# Substitutions in a nanobody directed at a VOC domain-containing protein

The site on this VOC domain-containing protein posed a mixed chemical problem. Its strands presented aromatic and aliphatic side chains alongside glycines, while the adjoining loops interspersed acidic residues with proline, cysteine and methionine. A binder had to cover the nonpolar surface without leaving buried polar groups unsatisfied.

All structures and outcomes described here were predicted computationally, and none was verified by measurement.

Target sequence: MAVKPIPEGQHSITPYLGIEGAAKAIEFYKKAFNAVEMFRLEGPDGRVGHAELKIGDSSLMLADPCDMPDSLKATQSIKDPAVGLHLYVEDCDKTYAQAIAAGAKQVTELKDQFYGDRSGALKDPFGNVWFVSTHKEDLSVEEIRARAAKMFAGQ

Starting nanobody sequence: EVQLVESGGGVVQPGRSLRLSCAASGFTISSYSMHWVRQAPGKGLEWIGNIQSDGDTKYNPSLKSLVTISRDDSTNTLYLQMNSLRAEDTAIYYCAREVRPYGNFYYWGKGTLVTVSS

The two are predicted to dock like this:
Amino acid sequence: MAVKPIPEGQHSITPYLGIEGAAKAIEFYKKAFNAVEMFRLEGPDGRVGHAELKIGDSSLMLADPCDMPDSLKATQSIKDPAVGLHLYVEDCDKTYAQAIAAGAKQVTELKDQFYGDRSGALKDPFGNVWFVSTHKEDLSVEEIRARAAKMFAGQ
Amino acid sequence: EVQLVESGGGVVQPGRSLRLSCAASGFTISSYSMHWVRQAPGKGLEWIGNIQSDGDTKYNPSLKSLVTISRDDSTNTLYLQMNSLRAEDTAIYYCAREVRPYGNFYYWGKGTLVTVSS
Repeated sequence: MAVKPIPEGQHSITPYLGIEGAAKAIEFYKKAFNAVEMFRLEGPDGRVGHAELKIGDSSLMLADPCDMPDSLKATQSIKDPAVGLHLYVEDCDKTYAQAIAAGAKQVTELKDQFYGDRSGALKDPFGNVWFVSTHKEDLSVEEIRARAAKMFAGQ
Repeated sequence: EVQLVESGGGVVQPGRSLRLSCAASGFTISSYSMHWVRQAPGKGLEWIGNIQSDGDTKYNPSLKSLVTISRDDSTNTLYLQMNSLRAEDTAIYYCAREVRPYGNFYYWGKGTLVTVSS
């Protein structure tokens, strides 16, 4: 009947990454995060013009940079990228270790955090930061604030 | 179905001019930004320039004095005029249309070969 404005299987926000070497990044995300490649579109030179992966219940889009004006540029061209990707998984210990084995590097160790998640941070081989987390406790905002206040006050 | 077909390539002597055509079907050419791109032997893709839906043109600064992009809306055809051709202009020439929302992907023609040779 009618075209759905938000396509089935998509959400209102989807990350779109520029990555020099997008084809290699796709293979890394398959190994590290069990990504499933939905499809890719290549230009005549074999560079990835657009790709869509599924990781858990969410989509990740990525492309190689190109010479066209106003094109999406690569993370590798940015000295200090300001965006991190937060990934919730069933078993963050397994996923964290799997990502390191695939080539990611530790940024922060995996720990039980005050806000109720077990979480740590990784940098993938392409310079993107990932927070890999498993939710452990359902805390109210008030509980989180109380814990944060104690933590930052030294107790 | 979107199709782009380039034509007008061939062997041309240095210093001569050549006009390439790109016949578009499956969409209205004036509704999109249209690009010319080339690939010399053993090289990557090099952007030549574009013509936007409003008719405004932009060019690769290294080529701006040598090329002119135009279109004919009545025939749905994109043109590339190239002047003062040099051996280094030997390449496969492609026209391309942007594809939204697919970031860095374009619809591409099959290309037309230009060989600049004495």

Residues were numbered sequentially along each chain, not by an antibody convention. In the starting design, the first running best, the binder's CDR3 loop lay against target Tyr16, Leu41, Gly49 and His50, while its framework met target Pro44, Asp45 and the loop around Met68.

## 1. Positions 29, 102 and 103

The binder substitutions were isoleucine 29 to phenylalanine, tyrosine 102 to phenylalanine and glycine 103 to serine. Ile29, in CDR1, had no persistent contact; in CDR3, Tyr102 lay against target Leu41 and His50, and the Gly103 backbone hydrogen-bonded to target Tyr16. For this variant, binding was expected to be weaker than the running best's. It could not be placed reliably on the target, which left the cause unresolved, and the starting design was retained.

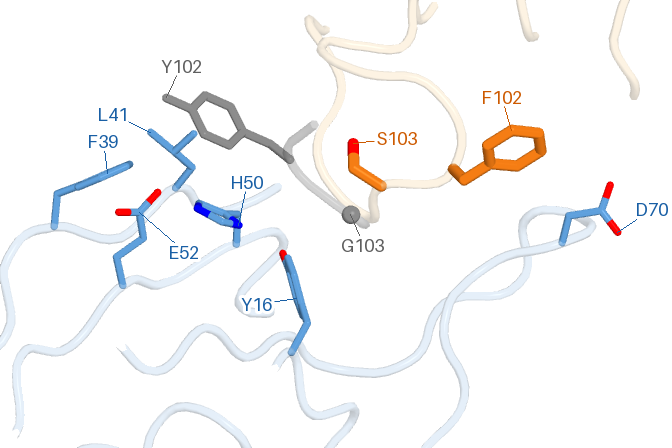
Tyrosine 102 to phenylalanine and glycine 103 to serine, overlaid on the earlier pose near target Tyr16, Leu41 and His50, with old side chains gray, new ones orange and target residues blue. Here and below, any dashes link polar atoms that lie close in one sampled model; the description keeps to bonds found in a majority of the models.

## 2. Positions 103, 105 and 106

This variant combined glycine 103 to serine, phenylalanine 105 to glycine and tyrosine 106 to methionine, all in CDR3. Gly103 had bonded to target Tyr16, Phe105 had touched target Leu41 and Glu42 while pairing backbones with Gly49, and Tyr106 had rested on target Met68. With these substitutions, binding was predicted to improve, and the variant became the running best.

The pose shifted. Met106 took over the backbone bond to target Gly49 while still touching Met68, Ser103 packed against target Tyr16, and the Gly105 backbone bonded to that tyrosine. Framework Gln39 gained a hydrogen bond to target Asp45. Removing the phenyl ring may have let the loop settle differently, although no substitution was tested alone.

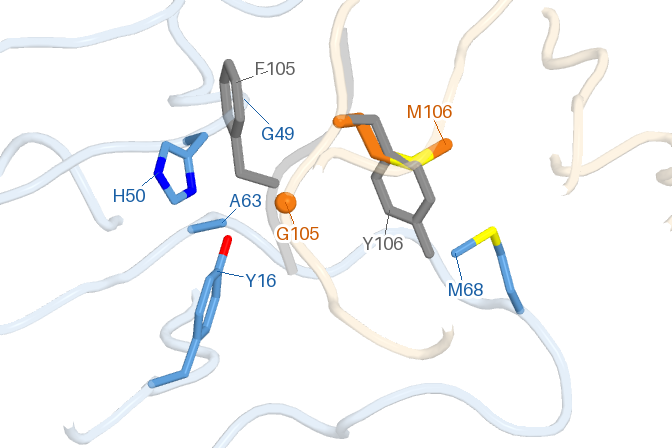
Phenylalanine 105 to glycine and tyrosine 106 to methionine near target Tyr16, Gly49 and Met68, with the old binder overlaid on the new pose.

## 3. Position 104

The sole substitution was asparagine 104 to proline. Asn104 had contacted target Pro65 and Leu72 and hydrogen-bonded to the Leu72 backbone. The variant's modelled affinity was higher than that of the running best, and the proline was carried forward.

Pro104 gave up the hydrogen bond but extended its packing to target Tyr16, Gly18 and Ala63, and the binder's Ser103 gained a backbone bond to target Ser71. The compact ring probably suited this largely nonpolar patch, and its restricted backbone may have steadied the loop.

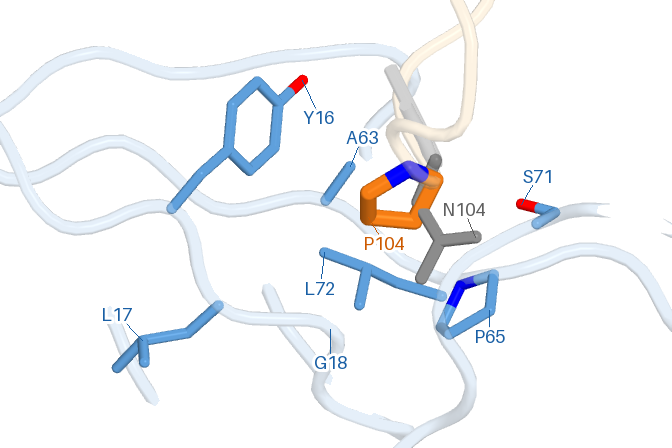
Asparagine 104 to proline among target Tyr16, Gly18, Ala63, Pro65 and Leu72.

## 4. Positions 102, 104 and 106

The substitutions were tyrosine 102 to glycine, proline 104 to asparagine and methionine 106 to tyrosine. Tyr102 now lay along target Asp70, Ser71 and Leu72, pairing backbones with the last; Pro104 covered the patch beside target Tyr16, and Met106 engaged target Gly49 and Met68. Binding was expected to be weaker than for the running best, which was kept.

Gly102 made no lasting contact, and Asn104 reached only target Ser71 and Leu72. Tyr106 preserved the bond to target Gly49, and binder Arg100 gained a salt bridge to target Glu52. Given variant 3, losing the proline probably contributed to the decline.

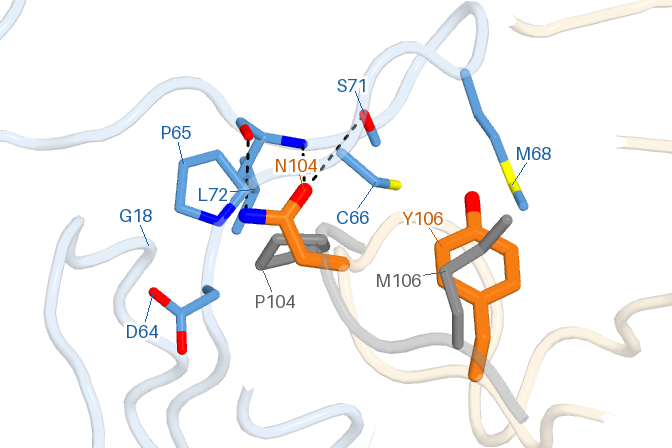
Proline 104 to asparagine and methionine 106 to tyrosine near target Pro65, Cys66, Met68 and Leu72.

## 5. Positions 58, 104 and 105

Lysine 58 to asparagine, in CDR2, accompanied proline 104 to isoleucine and glycine 105 to aspartate. Lys58 had formed a salt bridge with target Asp70, while Pro104 and Gly105 both met target Tyr16. With these changes, binding was predicted to be severely compromised, and none was adopted. No dependable bound arrangement emerged. A carboxylate forced against the target's strands could have been costly, as could the loss of the proline or the salt bridge.

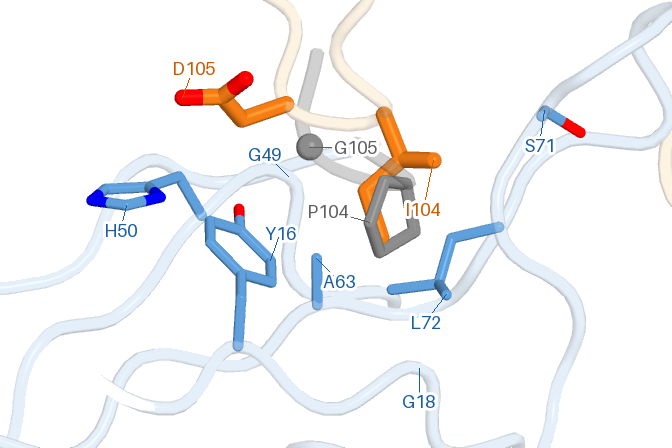
Proline 104 to isoleucine and glycine 105 to aspartate near target Tyr16, Gly49, Ala63 and Leu72.

## 6. Positions 100, 105 and 106

This variant carried arginine 100 to tyrosine, glycine 105 to phenylalanine and methionine 106 to tyrosine. Arg100, in CDR3, had touched target Met61, Gly105 had bonded to target Tyr16, and Met106 had met target Gly49 and Met68. Computed affinity was far lower than that of the running best, which stood. The binding geometry was uncertain. Phe105 and Tyr106 had both been accommodated in the starting design, so any crowding they caused presumably depended on the altered loop.

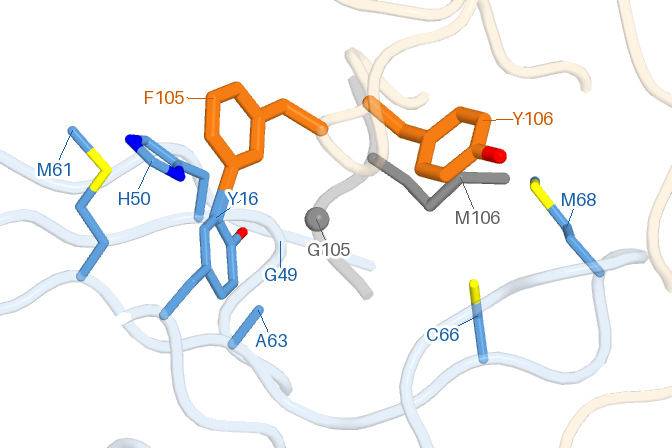
Methionine 106 to tyrosine and glycine 105 to phenylalanine near target Tyr16, Gly49 and Met68.

## 7. Positions 99, 100 and 103

The CDR3 substitutions were valine 99 to proline, arginine 100 to tyrosine and serine 103 to valine. The original residues had packed against target His50, Met61 and Tyr16, respectively. For this variant, much weaker binding was expected than for the running best, and it was set aside. Without a credible pose, contacts offered no explanation, though proline and branched valine both restrict the backbone and might have distorted the loop.

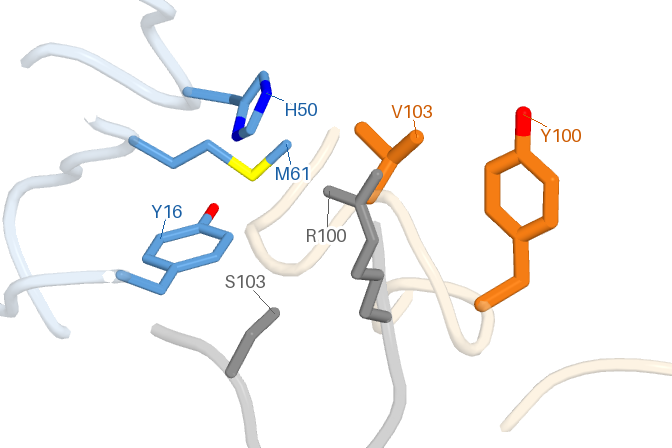
Serine 103 to valine and arginine 100 to tyrosine, overlaid on the earlier pose beside target Tyr16, His50 and Met61.

## 8. Position 102

Tyrosine 102 to asparagine replaced a residue that lay along target Asp70, Ser71 and Leu72 and bonded to the Leu72 backbone. With this substitution, predicted binding was essentially untouched, and the running best kept its tyrosine.

Asn102 had no stable contact, and binder Ser103 lost its hold on target Tyr16 and Ser71, while Arg100 gained a salt bridge to target Glu52. Either the bridge compensated, or the lost contacts had contributed little.

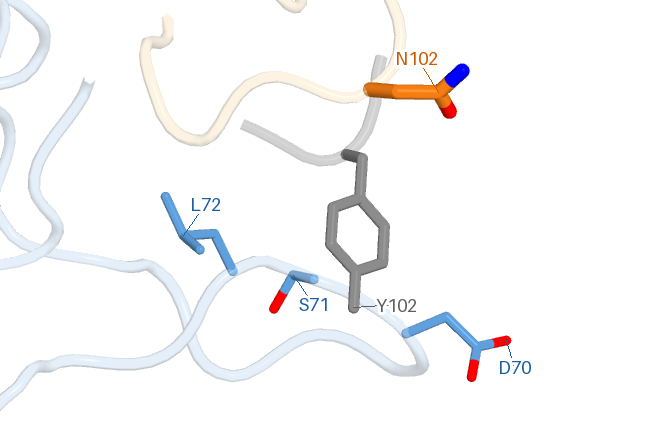
Tyrosine 102 to asparagine beside target Asp70, Ser71 and Leu72.

## 9. Positions 102, 105 and 106

Tyrosine 102, glycine 105 and methionine 106 were each changed to phenylalanine. Tyr102 had lined the target loop at Ser71, Gly105 had bonded to target Tyr16, and Met106 had engaged target Gly49 and Met68. Modelled affinity fell far below that of the running best, which was retained. No reliable complex was obtained. As in variant 6, a ring at position 105 may have lacked room, but its effect was not isolated.

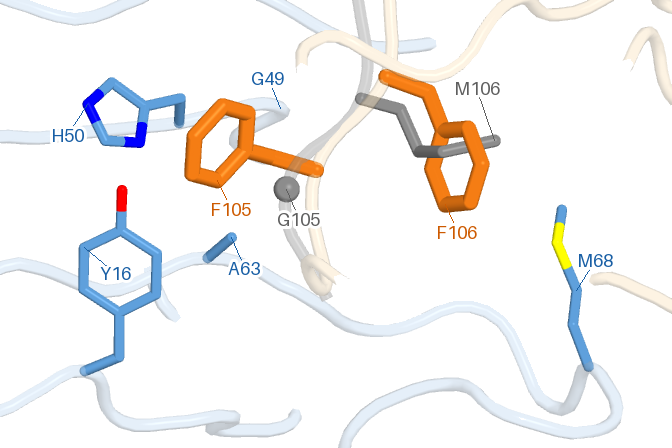
Glycine 105 and methionine 106, each changed to phenylalanine, near target Tyr16, Gly49, His50 and Met68.

## 10. Positions 103, 104 and 105

Serine 103 to glycine, proline 104 to asparagine and glycine 105 to phenylalanine restored the starting sequence across a stretch in which every residue touched target Tyr16. Binding was expected to be far weaker than the running best's, and the reversions were dropped. The variant had no well-defined placement. This segment had docked when followed by Tyr106, which suggested that the loop's positions were interdependent.

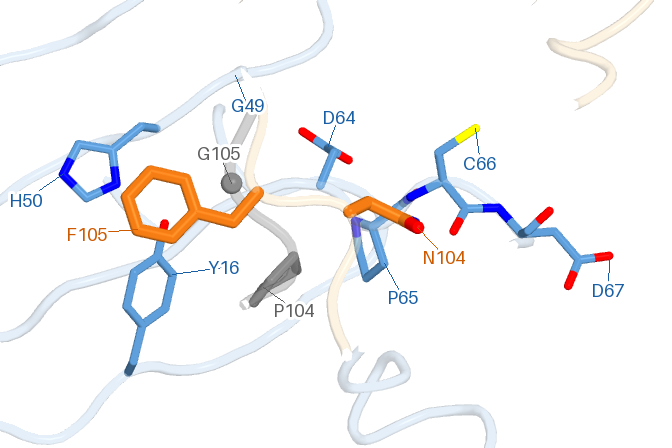
Proline 104 to asparagine and glycine 105 to phenylalanine, overlaid on the earlier pose near target Tyr16, Gly49 and Pro65.

## 11. Positions 100, 104 and 105

The variant combined arginine 100 to glutamine, proline 104 to leucine and glycine 105 to glutamate. Arg100 had contacted target Met61, and the other two had sat against target Tyr16. These substitutions were predicted to compromise binding severely, so the running best was unchanged. No trustworthy pose resulted. As in variant 5, an aliphatic residue followed by an acid may have been unable to reproduce the shape of the proline and glycine pair.

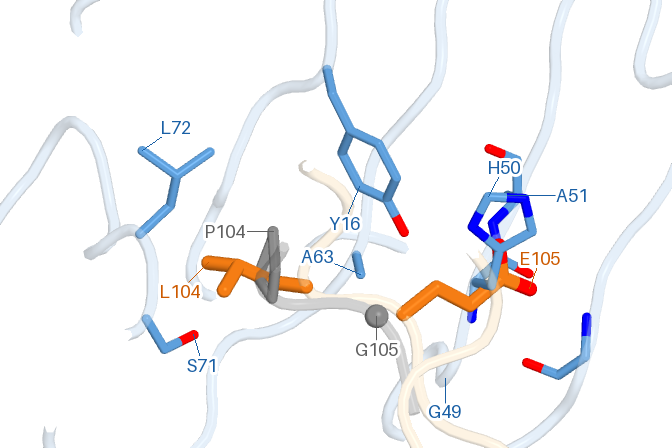
Proline 104 to leucine and glycine 105 to glutamate, overlaid on the earlier pose near target Tyr16, His50, Ala63 and Leu72.

## 12. Position 103

Serine 103 to lysine altered a residue that packed against target Tyr16 and bonded through its backbone to target Ser71. The variant's computed affinity was lower than that of the running best, and serine was kept.

Lys103 found no steady partner, and binder Tyr102 lost its packing on target Asp70 and Ser71 and its bond to Leu72. Similar losses had been tolerated in variant 8, so they did not fully explain the result.

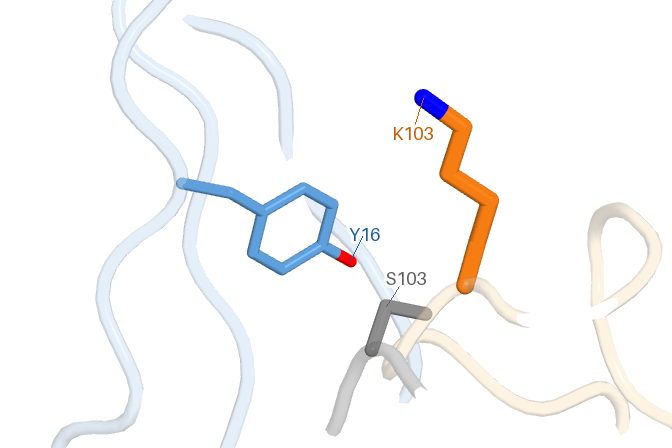
Serine 103 to lysine beside target Tyr16.

## 13. Positions 98, 100 and 106

The CDR3 substitutions were glutamate 98 to arginine, arginine 100 to isoleucine and methionine 106 to glutamine. Glu98 had made no sustained contact, Arg100 had touched target Met61, and Met106 had engaged target Gly49 and Met68. For this variant, binding was expected to be stronger, and it became the running best.

Arg98 packed against target Met68 and Ser71 and hydrogen-bonded to Ser71 and the Pro69 backbone. Ile100 lay against target Tyr16, and Gln106 preserved the methionine's contacts, while binder Ser103 and Gly105 lost their backbone bonds to the target. Arginine's reach and hydrogen-bond donors plausibly suited the acidic target loop, and isoleucine the aromatic ring, but their contributions could not be separated.

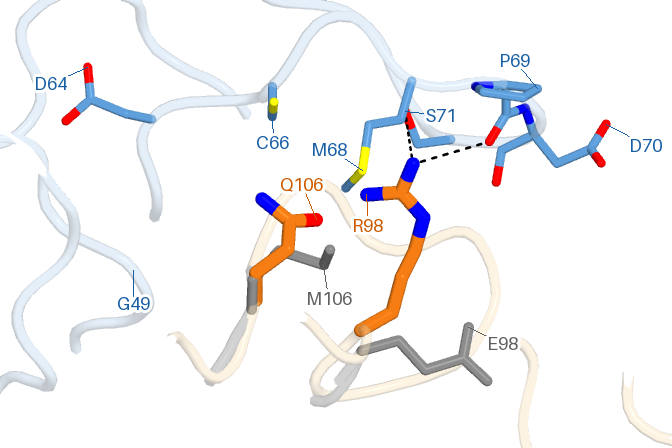
Methionine 106 to glutamine and glutamate 98 to arginine near target Gly49, Met68, Pro69 and Ser71.

## 14. Position 104

Proline 104 to valine replaced the ring that touched target Tyr16, Gly18, Pro65 and Leu72. With this substitution alone, binding was predicted to be greatly compromised, and proline was retained.

Val104 kept these contacts except the one with target Leu72. That difference seemed small for so large an effect, suggesting that proline supplied a particular shape or backbone constraint as well as nonpolar surface.

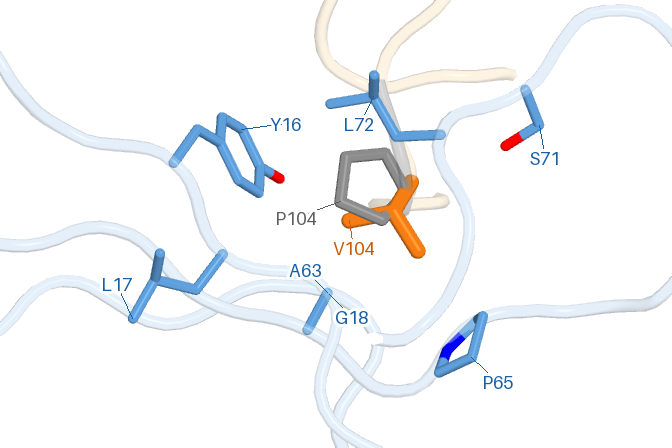
Proline 104 to valine among target Tyr16, Gly18, Pro65 and Leu72.

## 15. Positions 35, 98 and 105

Histidine 35 to phenylalanine, in CDR1, joined arginine 98 to asparagine and glycine 105 to valine. His35 had rested on target Met68, Arg98 had bonded to the same loop, and Gly105 had only grazed target Tyr16, Gly49 and Ala63. Modelled affinity was much lower than that of the running best, which stood. The variant could not be positioned with confidence. Asparagine may have been too short to replace arginine, or either enlarged residue may have crowded the interface.

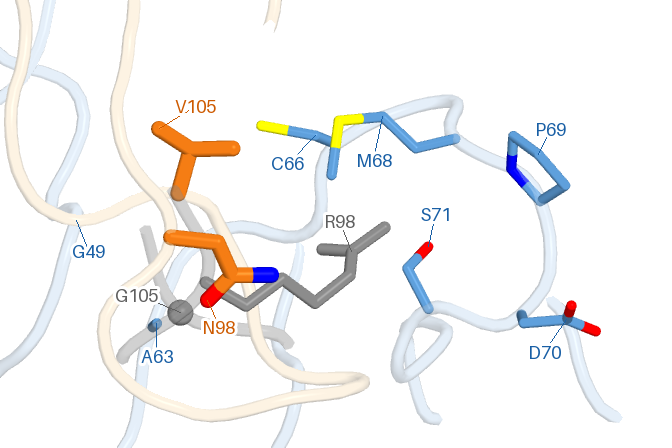
Arginine 98 to asparagine and glycine 105 to valine near target Gly49, Ala63, Met68 and Ser71.

## 16. Positions 35, 102 and 106

The substitutions were histidine 35 to tyrosine, tyrosine 102 to lysine and glutamine 106 to tryptophan. His35 and Gln106 had both touched target Met68, and Tyr102 had lined target Asp70 through Leu72. Binding was expected to be far weaker than the running best's, and the variant was discarded.

Tyr35 and Trp106 still met target Met68, and Trp106 kept the bond to target Gly49 and reached Cys66. Lys102 merely brushed the target, and binder Arg98 no longer packed against Met68. The larger rings may have displaced the arginine from that target methionine.

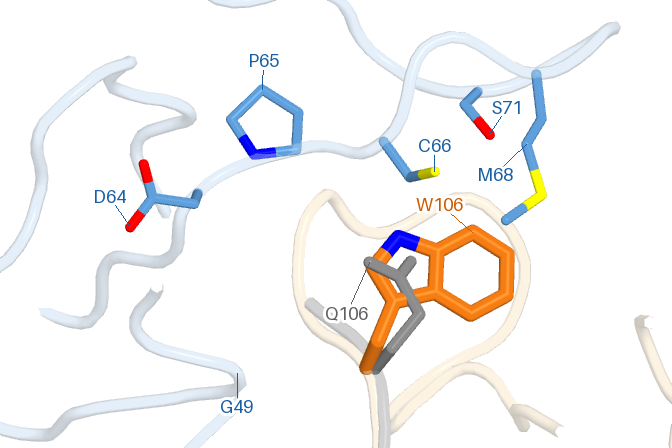
Glutamine 106 to tryptophan near target Gly49, Cys66 and Met68.

## 17. Positions 35, 98 and 102

This variant carried histidine 35 to tryptophan, arginine 98 to asparagine and tyrosine 102 to glutamine. Together, the original residues had covered the target loop from Met68 to Leu72. These substitutions were predicted to impair binding severely and were not kept. No convincing pose was found. Disturbing several contacts with one loop was a plausible cause, though none could be singled out.

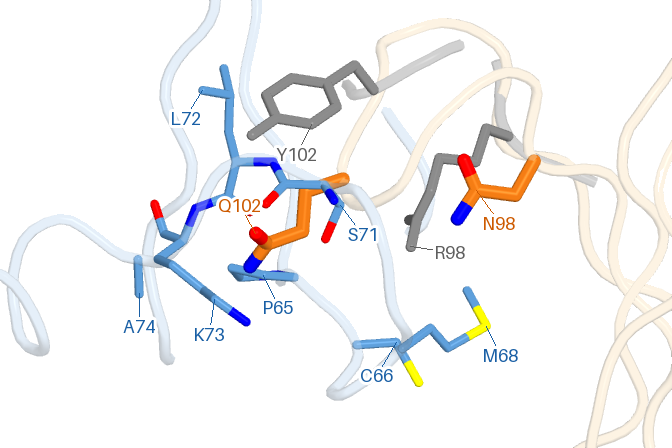
Tyrosine 102 to glutamine and arginine 98 to asparagine, overlaid on the earlier pose near target Met68, Ser71 and Leu72.

## The resulting design and the site's preferences

Variant 13 was the best overall, with predicted binding far stronger than the starting design's. It differed from the start by Arg98, Ile100, Ser103, Pro104, Gly105 and Gln106.

Final nanobody sequence: EVQLVESGGGVVQPGRSLRLSCAASGFTISSYSMHWVRQAPGKGLEWIGNIQSDGDTKYNPSLKSLVTISRDDSTNTLYLQMNSLRAEDTAIYYCARRVIPYSPGQYWGKGTLVTVSS

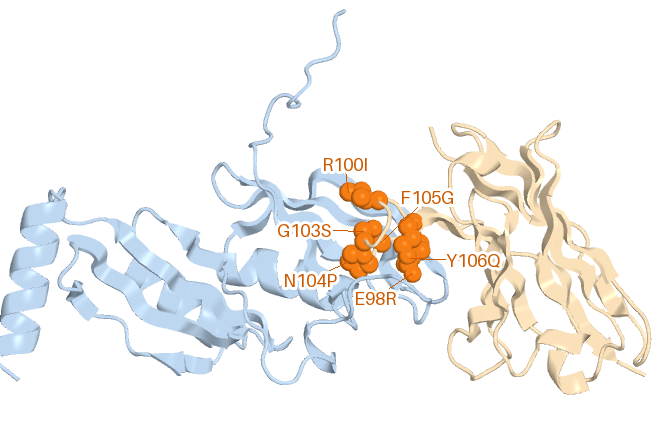
The whole final complex, with the target pale blue, the binder pale orange and side chains that differ from the start shown as orange spheres.

The predictions favored a compact CDR3 turn against the target's strands. Proline at binder position 104, beside target Tyr16, Gly18, Pro65 and Leu72, had the clearest support, outperforming both asparagine and valine in single substitutions. Small neighbors, Ser103 and Gly105, accompanied it. Evidence from combined substitutions favored a long hydrogen-bond donor at 98 for target Pro69 and Ser71, and an aliphatic residue at 100 for target Tyr16. At 106, flexible methionine or glutamine lay against target Met68 while the backbone paired with Gly49. Binder His35, Val37 and Trp47 also surrounded that target methionine, while Leu45, Tyr94 and Trp108 covered target Pro44 and Gln39 bonded to target Asp45.

Position 102 tolerated asparagine despite the tyrosine's extensive contacts. The predictions disfavored replacing Pro104 or placing lysine at 103. They also disfavored every variant that added a side chain to Gly105, enlarged His35 or shortened Arg98, although those changes were only examined alongside others.